Q: The target is an oxidoreductase with this sequence: MSRPSLYEFAGGDAAFLALAQAHHARCLADPELNHPFSHEDQHPQHVERLASYWAEVLGGPAMFSTTCGDESHVLTLHCGNGEMGDLPERFYDCFVAALDDASLPDDPAFRAAMQAYMRWAVDNVMAYSAIGTVVPDGLPTPRWDWDGLKT

The starting design is a 65-residue minibinder: QKLNMSPAAVARQYMVAILAYLAARRNVDEDDEDAEERYRRIDREYEETMRLLDEAYDEAMRRLQ

Computed backbone of the complex, before any changes:
């Protein structure tokens, strides 16, 4: 019998939606992060879509192929917009707080895995945001489990 | 105009776009005479990026059908 995925352990789609909603609320409460979330044109579907992404990364059902060539194109559009400073850390901190707000399991191994994923994810964004950085084509959708990044 | 991306890839790009937008606004010097114009340009570029990502998501979901 295989070990449950992080997705299954967390409580599936409902848990990830609650997590994304809690993360969004935390970002709204942070003056350094809240600007894009407080505009009247911020679409609530963006929260649902982020939840689906995190769910898929952490072992949920795959909706499509794990490889997409267009992802590098979007990263290139945003490359070189200047120093991010502590914004990725604040985004990470909001995610960690949201684990508690959304009542996700408090199991230490689960929490460590979730935090390691988000740490890796925000570091990945920072790596491609530096001025002059070459963005690789065709970045795969990551898969993350109890032991870290799957290949 | 269309981005040929999976729904998961589009969702990842929302995170990237948000952080890049915040960084761009933070780096505007509020004391510059044209600061307000720079904020408006940054906001418009963000809105266009999000519109493109929304369109890509909708297309990707239609391809599931």
């Amino acid at each position: 019998m295989s070990r449950p995925s992080l997705y299954e352990f967390a409580g599936g789609d409902a848990a990830f939606l609650a997590l994304a909603q809690a993360h969004h609320a935390r970002c709204l409460a942070d003056p350094e992060l809240n600007h894009p979330f407080s505009h009247e044109d911020q679409h609530p579907q963006h929260v649902e879509r982020l939840a689906s992404y995190w769910a898929e990364v952490l072992g949920g059902p795959a909706m499509f192929s794990t490889t997409c060539g267009d992802e590098s194109h979007v990263l290139t559009l945003h490359c070189g917009n200047g120093e991010m400073g502590d914004l990725p850390e604040r985004f990470y901190d909001c995610f960690v707080a949201a684990l508690d707000d959304a009542s996700l399991p408090d199991d230490p191994a689960f929490r460590a895995a979730m935090q390691a994923y988000m740490r890796w994810a925000v570091d990945n964004v920072m790596a491609y945001s530096a001025i002059g950085t070459v963005v690789p084509d065709g970045l795969p959708t990551p898969r993350w489990d109890w032991d870290g990044l799957k290949t | 105009q269309k981005l040929n991306m999976s729904p998961a890839a589009v969702a990842r790009q929302y995170m990237v776009a948000i952080l890049a937008y915040l960084a761009a606004r933070r780096n505007v010097d509020e004391d510059d005479e044209d600061a307000e114009e720079r904020y408006r340009r940054i906001d418009r570029e963000y809105e266009e990026t999000m519109r493109l990502l929304d369109e890509a998501y909708d297309e990707a979901m239609r391809r599931l059908q």

Where do they meet?

A: The binder's first helix lies along a largely hydrophobic surface that includes target Pro36, Phe37, Tyr53, Met84, Leu87 and Phe91. Its second helix adds salt bridges to target Arg49. All structures and effects on binding here are computed predictions, not measurements.

Q: Taking that design as the parent sequence, what does Gln13→Ile do?

A: Gln13, in the first helix, rests against target Leu75. The calculation is indifferent to this mutant, so the parent sequence stays. Isoleucine also reaches target Val74, but binder Arg12 loses its hydrogen bond to target Tyr53, perhaps offsetting the gain.

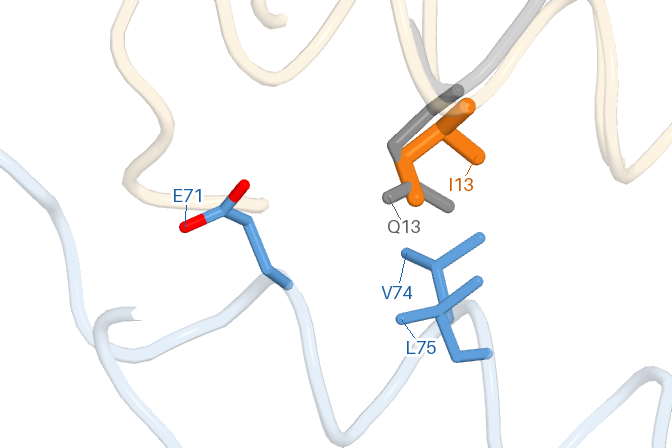
Gln13→Ile, with the old side chain gray, the new one orange, and target Glu71, Val74 and Leu75 blue. Only one of the repeated predictions is pictured each time, with dashes for its possible hydrogen bonds; the text goes by what most predictions agree on, which may be fewer bonds.

Q: What about Ala24→Gln with Asn27→Tyr?

A: Late in the first helix, Ala24 grazes target Asn81, and Asn27 hydrogen-bonds to the backbone of target Glu83. The result is a tie, and neither change is kept. Gln24 bonds to the backbone of target His78 and Tyr27 leans on target Asn81, apparently an even trade.

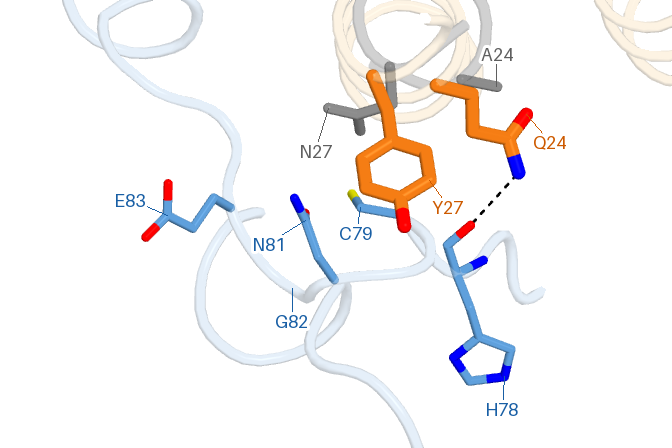
Ala24→Gln and Asn27→Tyr beside target His78, Asn81 and Glu83.

Q: And Ala23→Gln with Arg26→His?

A: Ala23 touches target Met84, while Arg26 forms salt bridges with target Glu32 and Asp86. This mutant is neither favored nor disfavored, and is set aside. The bridges vanish, but Gln23 may compensate by hydrogen-bonding to the target backbone at Gly80 and Gly82.

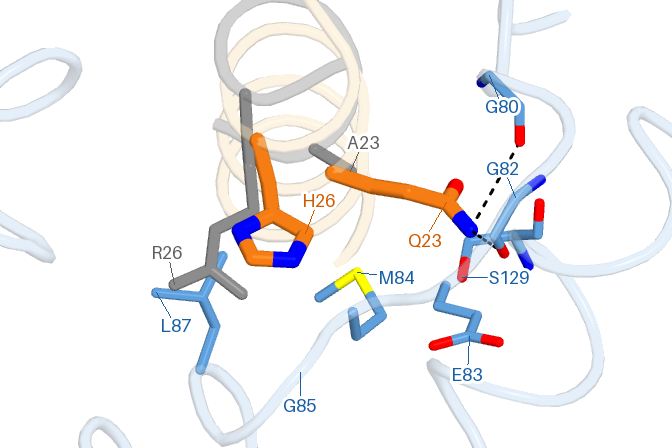
Ala23→Gln and Arg26→His near target Gly80, Gly82, Met84 and Leu87.

Q: How do Leu22→Ala and Ala24→Ser fare?

A: Leu22 sits against target Leu33, Pro36 and Leu87, and Ala24 only skims target Asn81. The calculation favors the pair, which becomes the parent sequence. Ala22 retains just target Pro36, and Ser24 hydrogen-bonds to the backbone of target Cys79. A smaller residue at 22 may let the helix settle closer, though this mutant cannot separate the two changes.

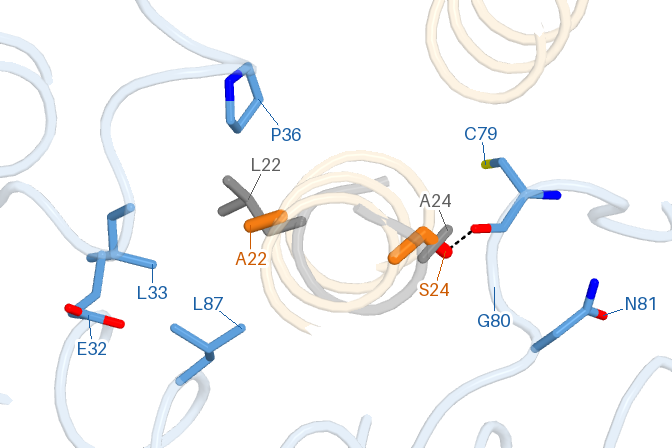
Leu22→Ala and Ala24→Ser with target Leu33, Pro36, Cys79 and Leu87.

Q: What happens with Leu64→Ala?

A: Leu64, at the end of the second helix, hardly reaches target Met63. Shortening it makes no appreciable difference, so leucine stays. Alanine contacts target Phe64, suggesting that this edge needs little bulk.

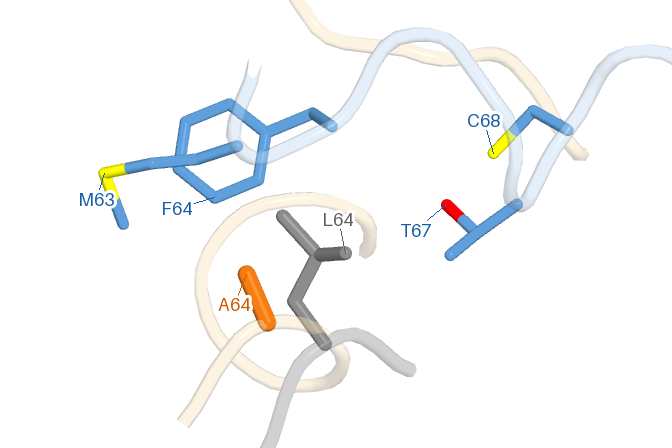
Leu64→Ala beside target Met63 and Phe64.

Q: And Leu3→Ile with Met15→Ile?

A: Leu3, in the opening loop, touches target Leu75; Met15, in the first helix, meets target Leu50, Tyr53 and Phe91. The mutant comes out level and is not adopted. Ile3 makes only glancing contact, while Ile15 exchanges target Tyr53 for Val125, plausibly preserving the hydrophobic fit.

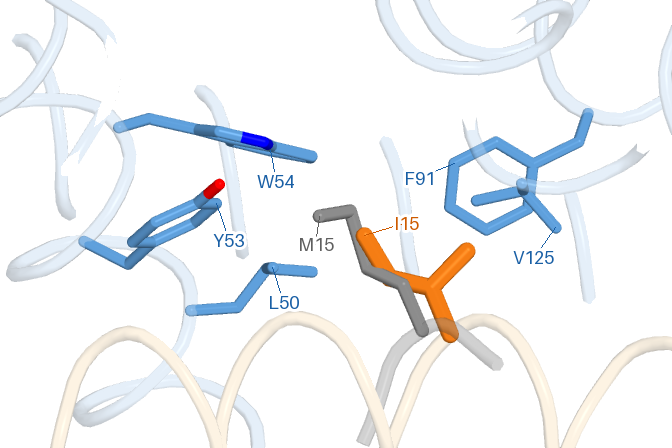
Met15→Ile among target Leu50, Tyr53, Phe91 and Val125.

Q: What of Glu45→Arg with Leu52→Phe?

A: Both lie in the second helix, Glu45 brushing target His78 and Cys79, and Leu52 brushing target Leu75. The pair is disfavored by the calculation and dropped. Arg45 meets target Leu77 and hydrogen-bonds to target Asn81, and Phe52 presses on target Leu75. The added bulk may shift the first helix, where Met15 loses target Tyr53 and Tyr21 loses target His39.

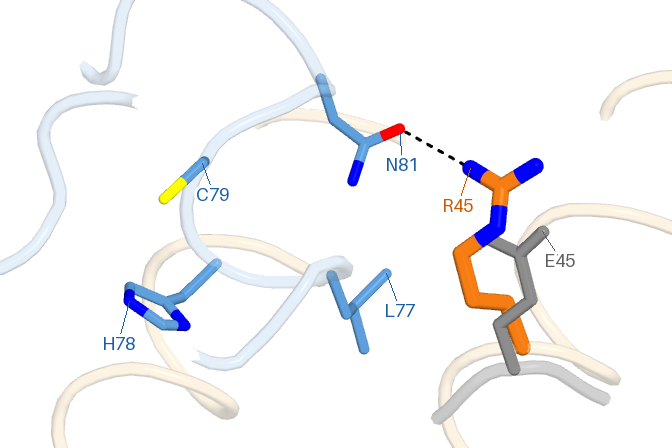
Glu45→Arg near target Leu77, His78, Cys79 and Asn81.

Q: What does Asn27→His do?

A: Asn27 bonds to the backbone of target Glu83. The calculation has no preference, so asparagine remains. Histidine simply lies against the same residue, which suggests that the hydrogen bond is dispensable.

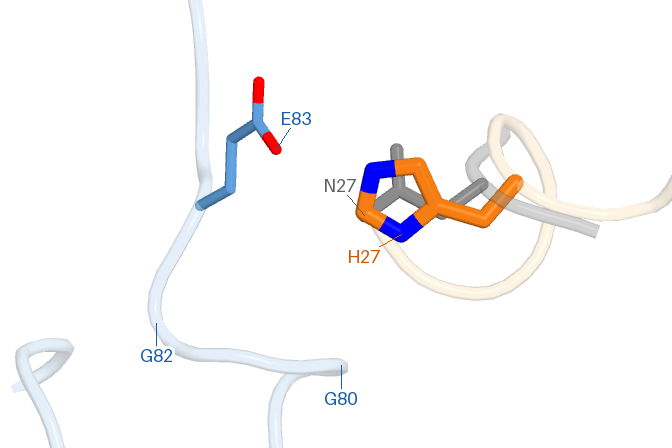
Asn27→His beside target Gly80, Gly82 and Glu83.

Q: And the reversal Ser24→Ala?

A: Ser24 hydrogen-bonds to the backbone of target Cys79. Restoring alanine is favored, giving a new parent sequence. Ala24 has no consistent target contact, while binder Arg12 gains a salt bridge to target Glu71. Serine's bond may not repay the cost of shedding water. Only Leu22→Ala now differs from the start, so that change is favored on its own.

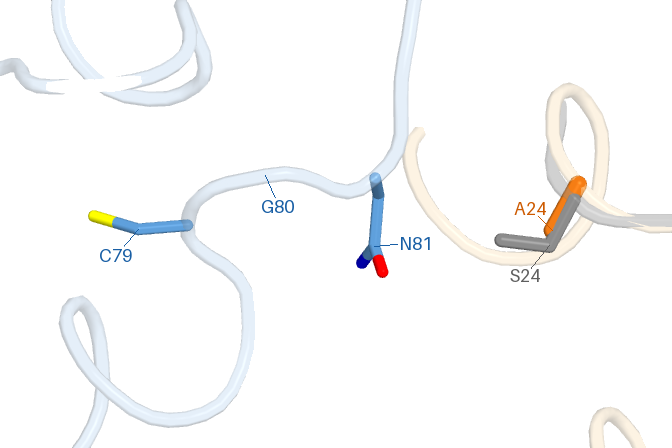
Ser24→Ala near target Cys79, Gly80 and Asn81.

Q: How about Ala17→Ser with Ala20→Leu?

A: Midway along the first helix, both alanines lightly touch target His78, and Ala20 also skims target Asn81 and Met84. The prediction is essentially unchanged, and the parent sequence stands. Leu20 fits against target His78 and Met84, while Ser17 makes only faint contact. The extra packing brings no evident benefit here.

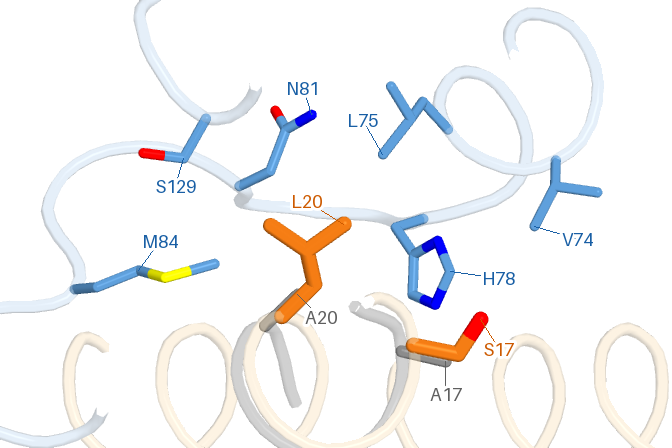
Ala17→Ser and Ala20→Leu with target Val74, His78 and Met84.

Q: What does Met15→Ile do alone?

A: In this parent sequence, Met15 contacts target Leu50 and Phe91. It is another draw, so methionine is retained. Isoleucine keeps both partners, implying that either hydrophobic side chain serves.

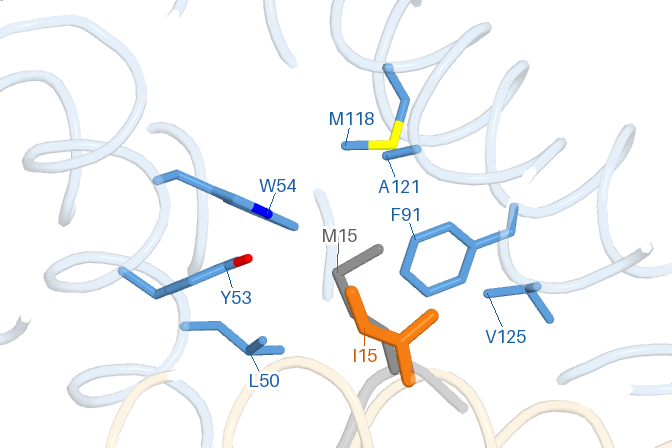
Met15→Ile among target Leu50, Trp54 and Phe91.

Q: And Gln13→Leu with Arg26→Asp?

A: Gln13 hydrogen-bonds to target Glu71 and touches target Val74 and Leu75; Arg26 bridges target Glu32 and Asp86. The calculation strongly disfavors this mutant, and it is discarded. Leu13 contacts target Leu75 and Val135, while Asp26 puts a negative charge near target Glu32. Since the His26 mutant tolerates losing the bridges, repulsion is a likely cause, although neither change is isolated.

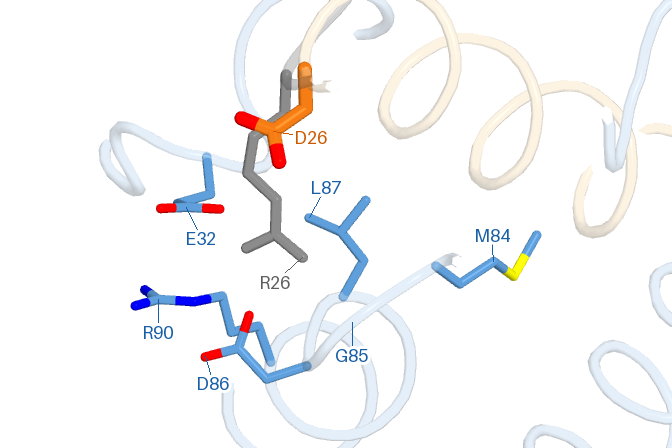
Arg26→Asp near target Glu32, Asp86 and Arg90.

Q: What comes of Arg12→Ala with Leu64→Val?

A: Arg12, in the first helix, lies on target Tyr53 and pairs with target Glu71; Leu64 now touches target Phe64. Together the changes are disfavored and left behind. Ala12 keeps the tyrosine contact without the salt bridge, and Val64 only grazes target Met63 and Thr67. Either loss could matter.

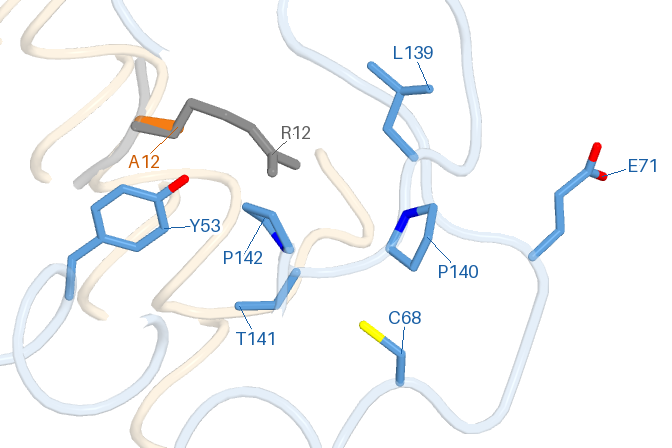
Arg12→Ala beside target Tyr53, Glu71 and Leu139.

Q: And Ala22→Gly with Leu53→Phe?

A: Ala22 nestles against target Leu33 and Pro36, and Leu53, in the second helix, against target Val74. The calculation disfavors the pair, so the parent sequence holds. Gly22 scarcely reaches target Leu87, and Phe53 moves to target Leu75. Glycine may remove too much packing and loosen the helix, though phenylalanine could share the blame.

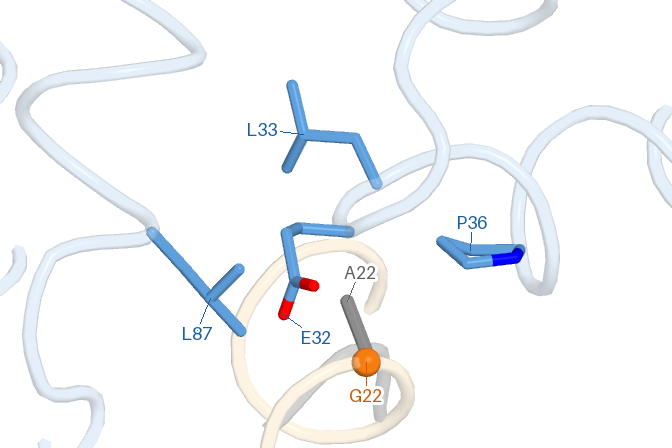
Ala22→Gly with target Leu33, Pro36 and Leu87.

Q: How do Asn4→Tyr and Ala20→Val fare?

A: The backbone of Asn4, in the opening loop, hydrogen-bonds to target Gly69 and Asp70; Ala20 brushes target His78, Asn81 and Met84. This mutant is disfavored and not kept. Val20 meets target Leu77 and Met84, but Tyr4 loses the backbone bonds. A loosened loop or valine's poor helix propensity could be responsible.

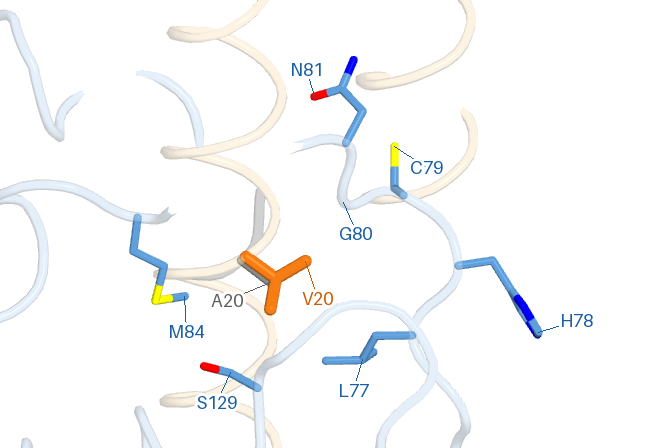
Ala20→Val near target Leu77, His78 and Met84.

Q: What about Gln13→Met with Ile18→Glu?

A: Gln13 contacts target Glu71, Val74 and Leu75, and Ile18, also in the first helix, lies on target Pro36 and Phe37. Favored by the calculation, this mutant becomes the parent sequence. Met13 keeps its neighbors but not the hydrogen bond to target Glu71. Glu18 preserves the packing and hydrogen-bonds to target His46, which binder Asp54 releases. Glutamate's nonpolar stem and charged tip may suit this mixed patch, but methionine may contribute too.

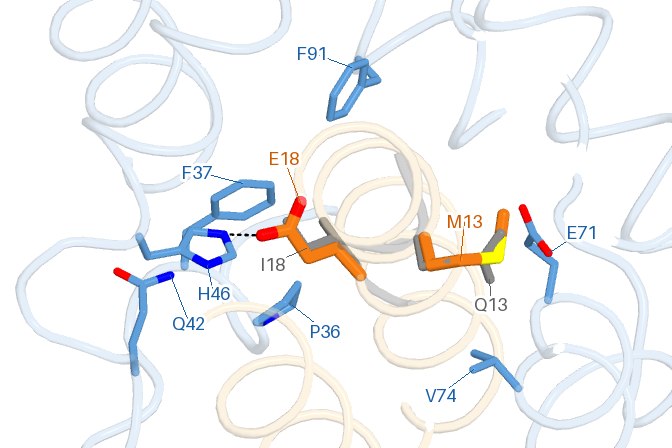
Gln13→Met and Ile18→Glu with target Pro36, Phe37, His46, Glu71 and Val74.

Q: And Ala17→Ser with Ala20→Leu on this background?

A: Here Ala17 has no stable target contact, and Ala20 just skims target His78 and Met84. This time the calculation favors the pair, and both are carried forward. Ser17 hydrogen-bonds to target His78, while Leu20 fits among target His78, Gly82, Met84 and Ser129. The same pair is neutral without binder Met13 and Glu18, so those changes may position the helix to use it.

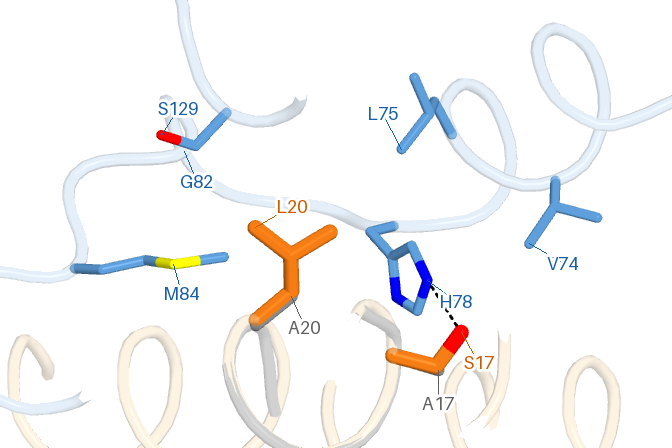
Ala17→Ser and Ala20→Leu among target His78, Gly82, Met84 and Ser129.

Q: Which design comes out best overall?

A: That last mutant, which is strongly favored over the start and has a confidently predicted interface. It carries Gln13→Met, Ala17→Ser, Ile18→Glu, Ala20→Leu and Leu22→Ala: QKLNMSPAAVARMYMVSELLYAAARRNVDEDDEDAEERYRRIDREYEETMRLLDEAYDEAMRRLQ

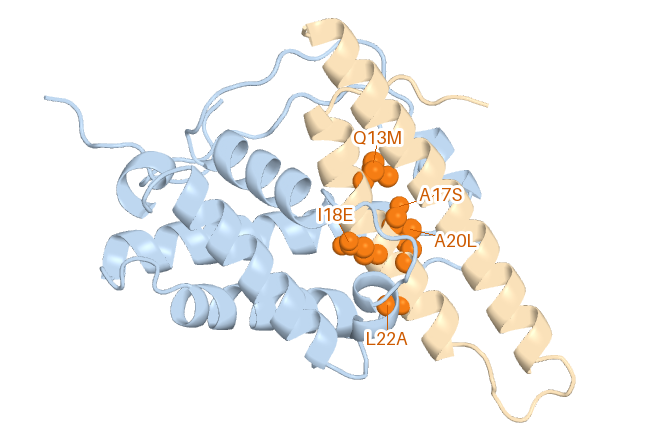
The final complex, with the target pale blue, the binder pale orange and side chains that differ from the start as orange spheres.

Q: What does this target want from a binder?

A: The predictions favor a first helix with a hydrophobic center: methionine or isoleucine at 15 and leucine at 19 against target Phe91, with alanine at 22 beside target Pro36. They also favor Met13 with Glu18 and, on that background, Ser17 with Leu20. Each pair combines nonpolar packing with a hydrogen bond to a target histidine, His46 or His78.

Around that center, the favored design keeps complementary charges: binder Arg12 facing target Glu71, binder Arg26 facing target Glu32 and Asp86, and binder Asp54 and Asp58 facing target Arg49.

Alanine is preferred to serine at binder position 24, so an extra hydrogen bond is not automatically a gain. The other warnings come from paired changes and are less certain. The predictions argue against an acid at 26 above all, and also against glycine at 22, added bulk at 45, 52 and 53, and losing either Arg12's salt bridge or Asn4's backbone bonds.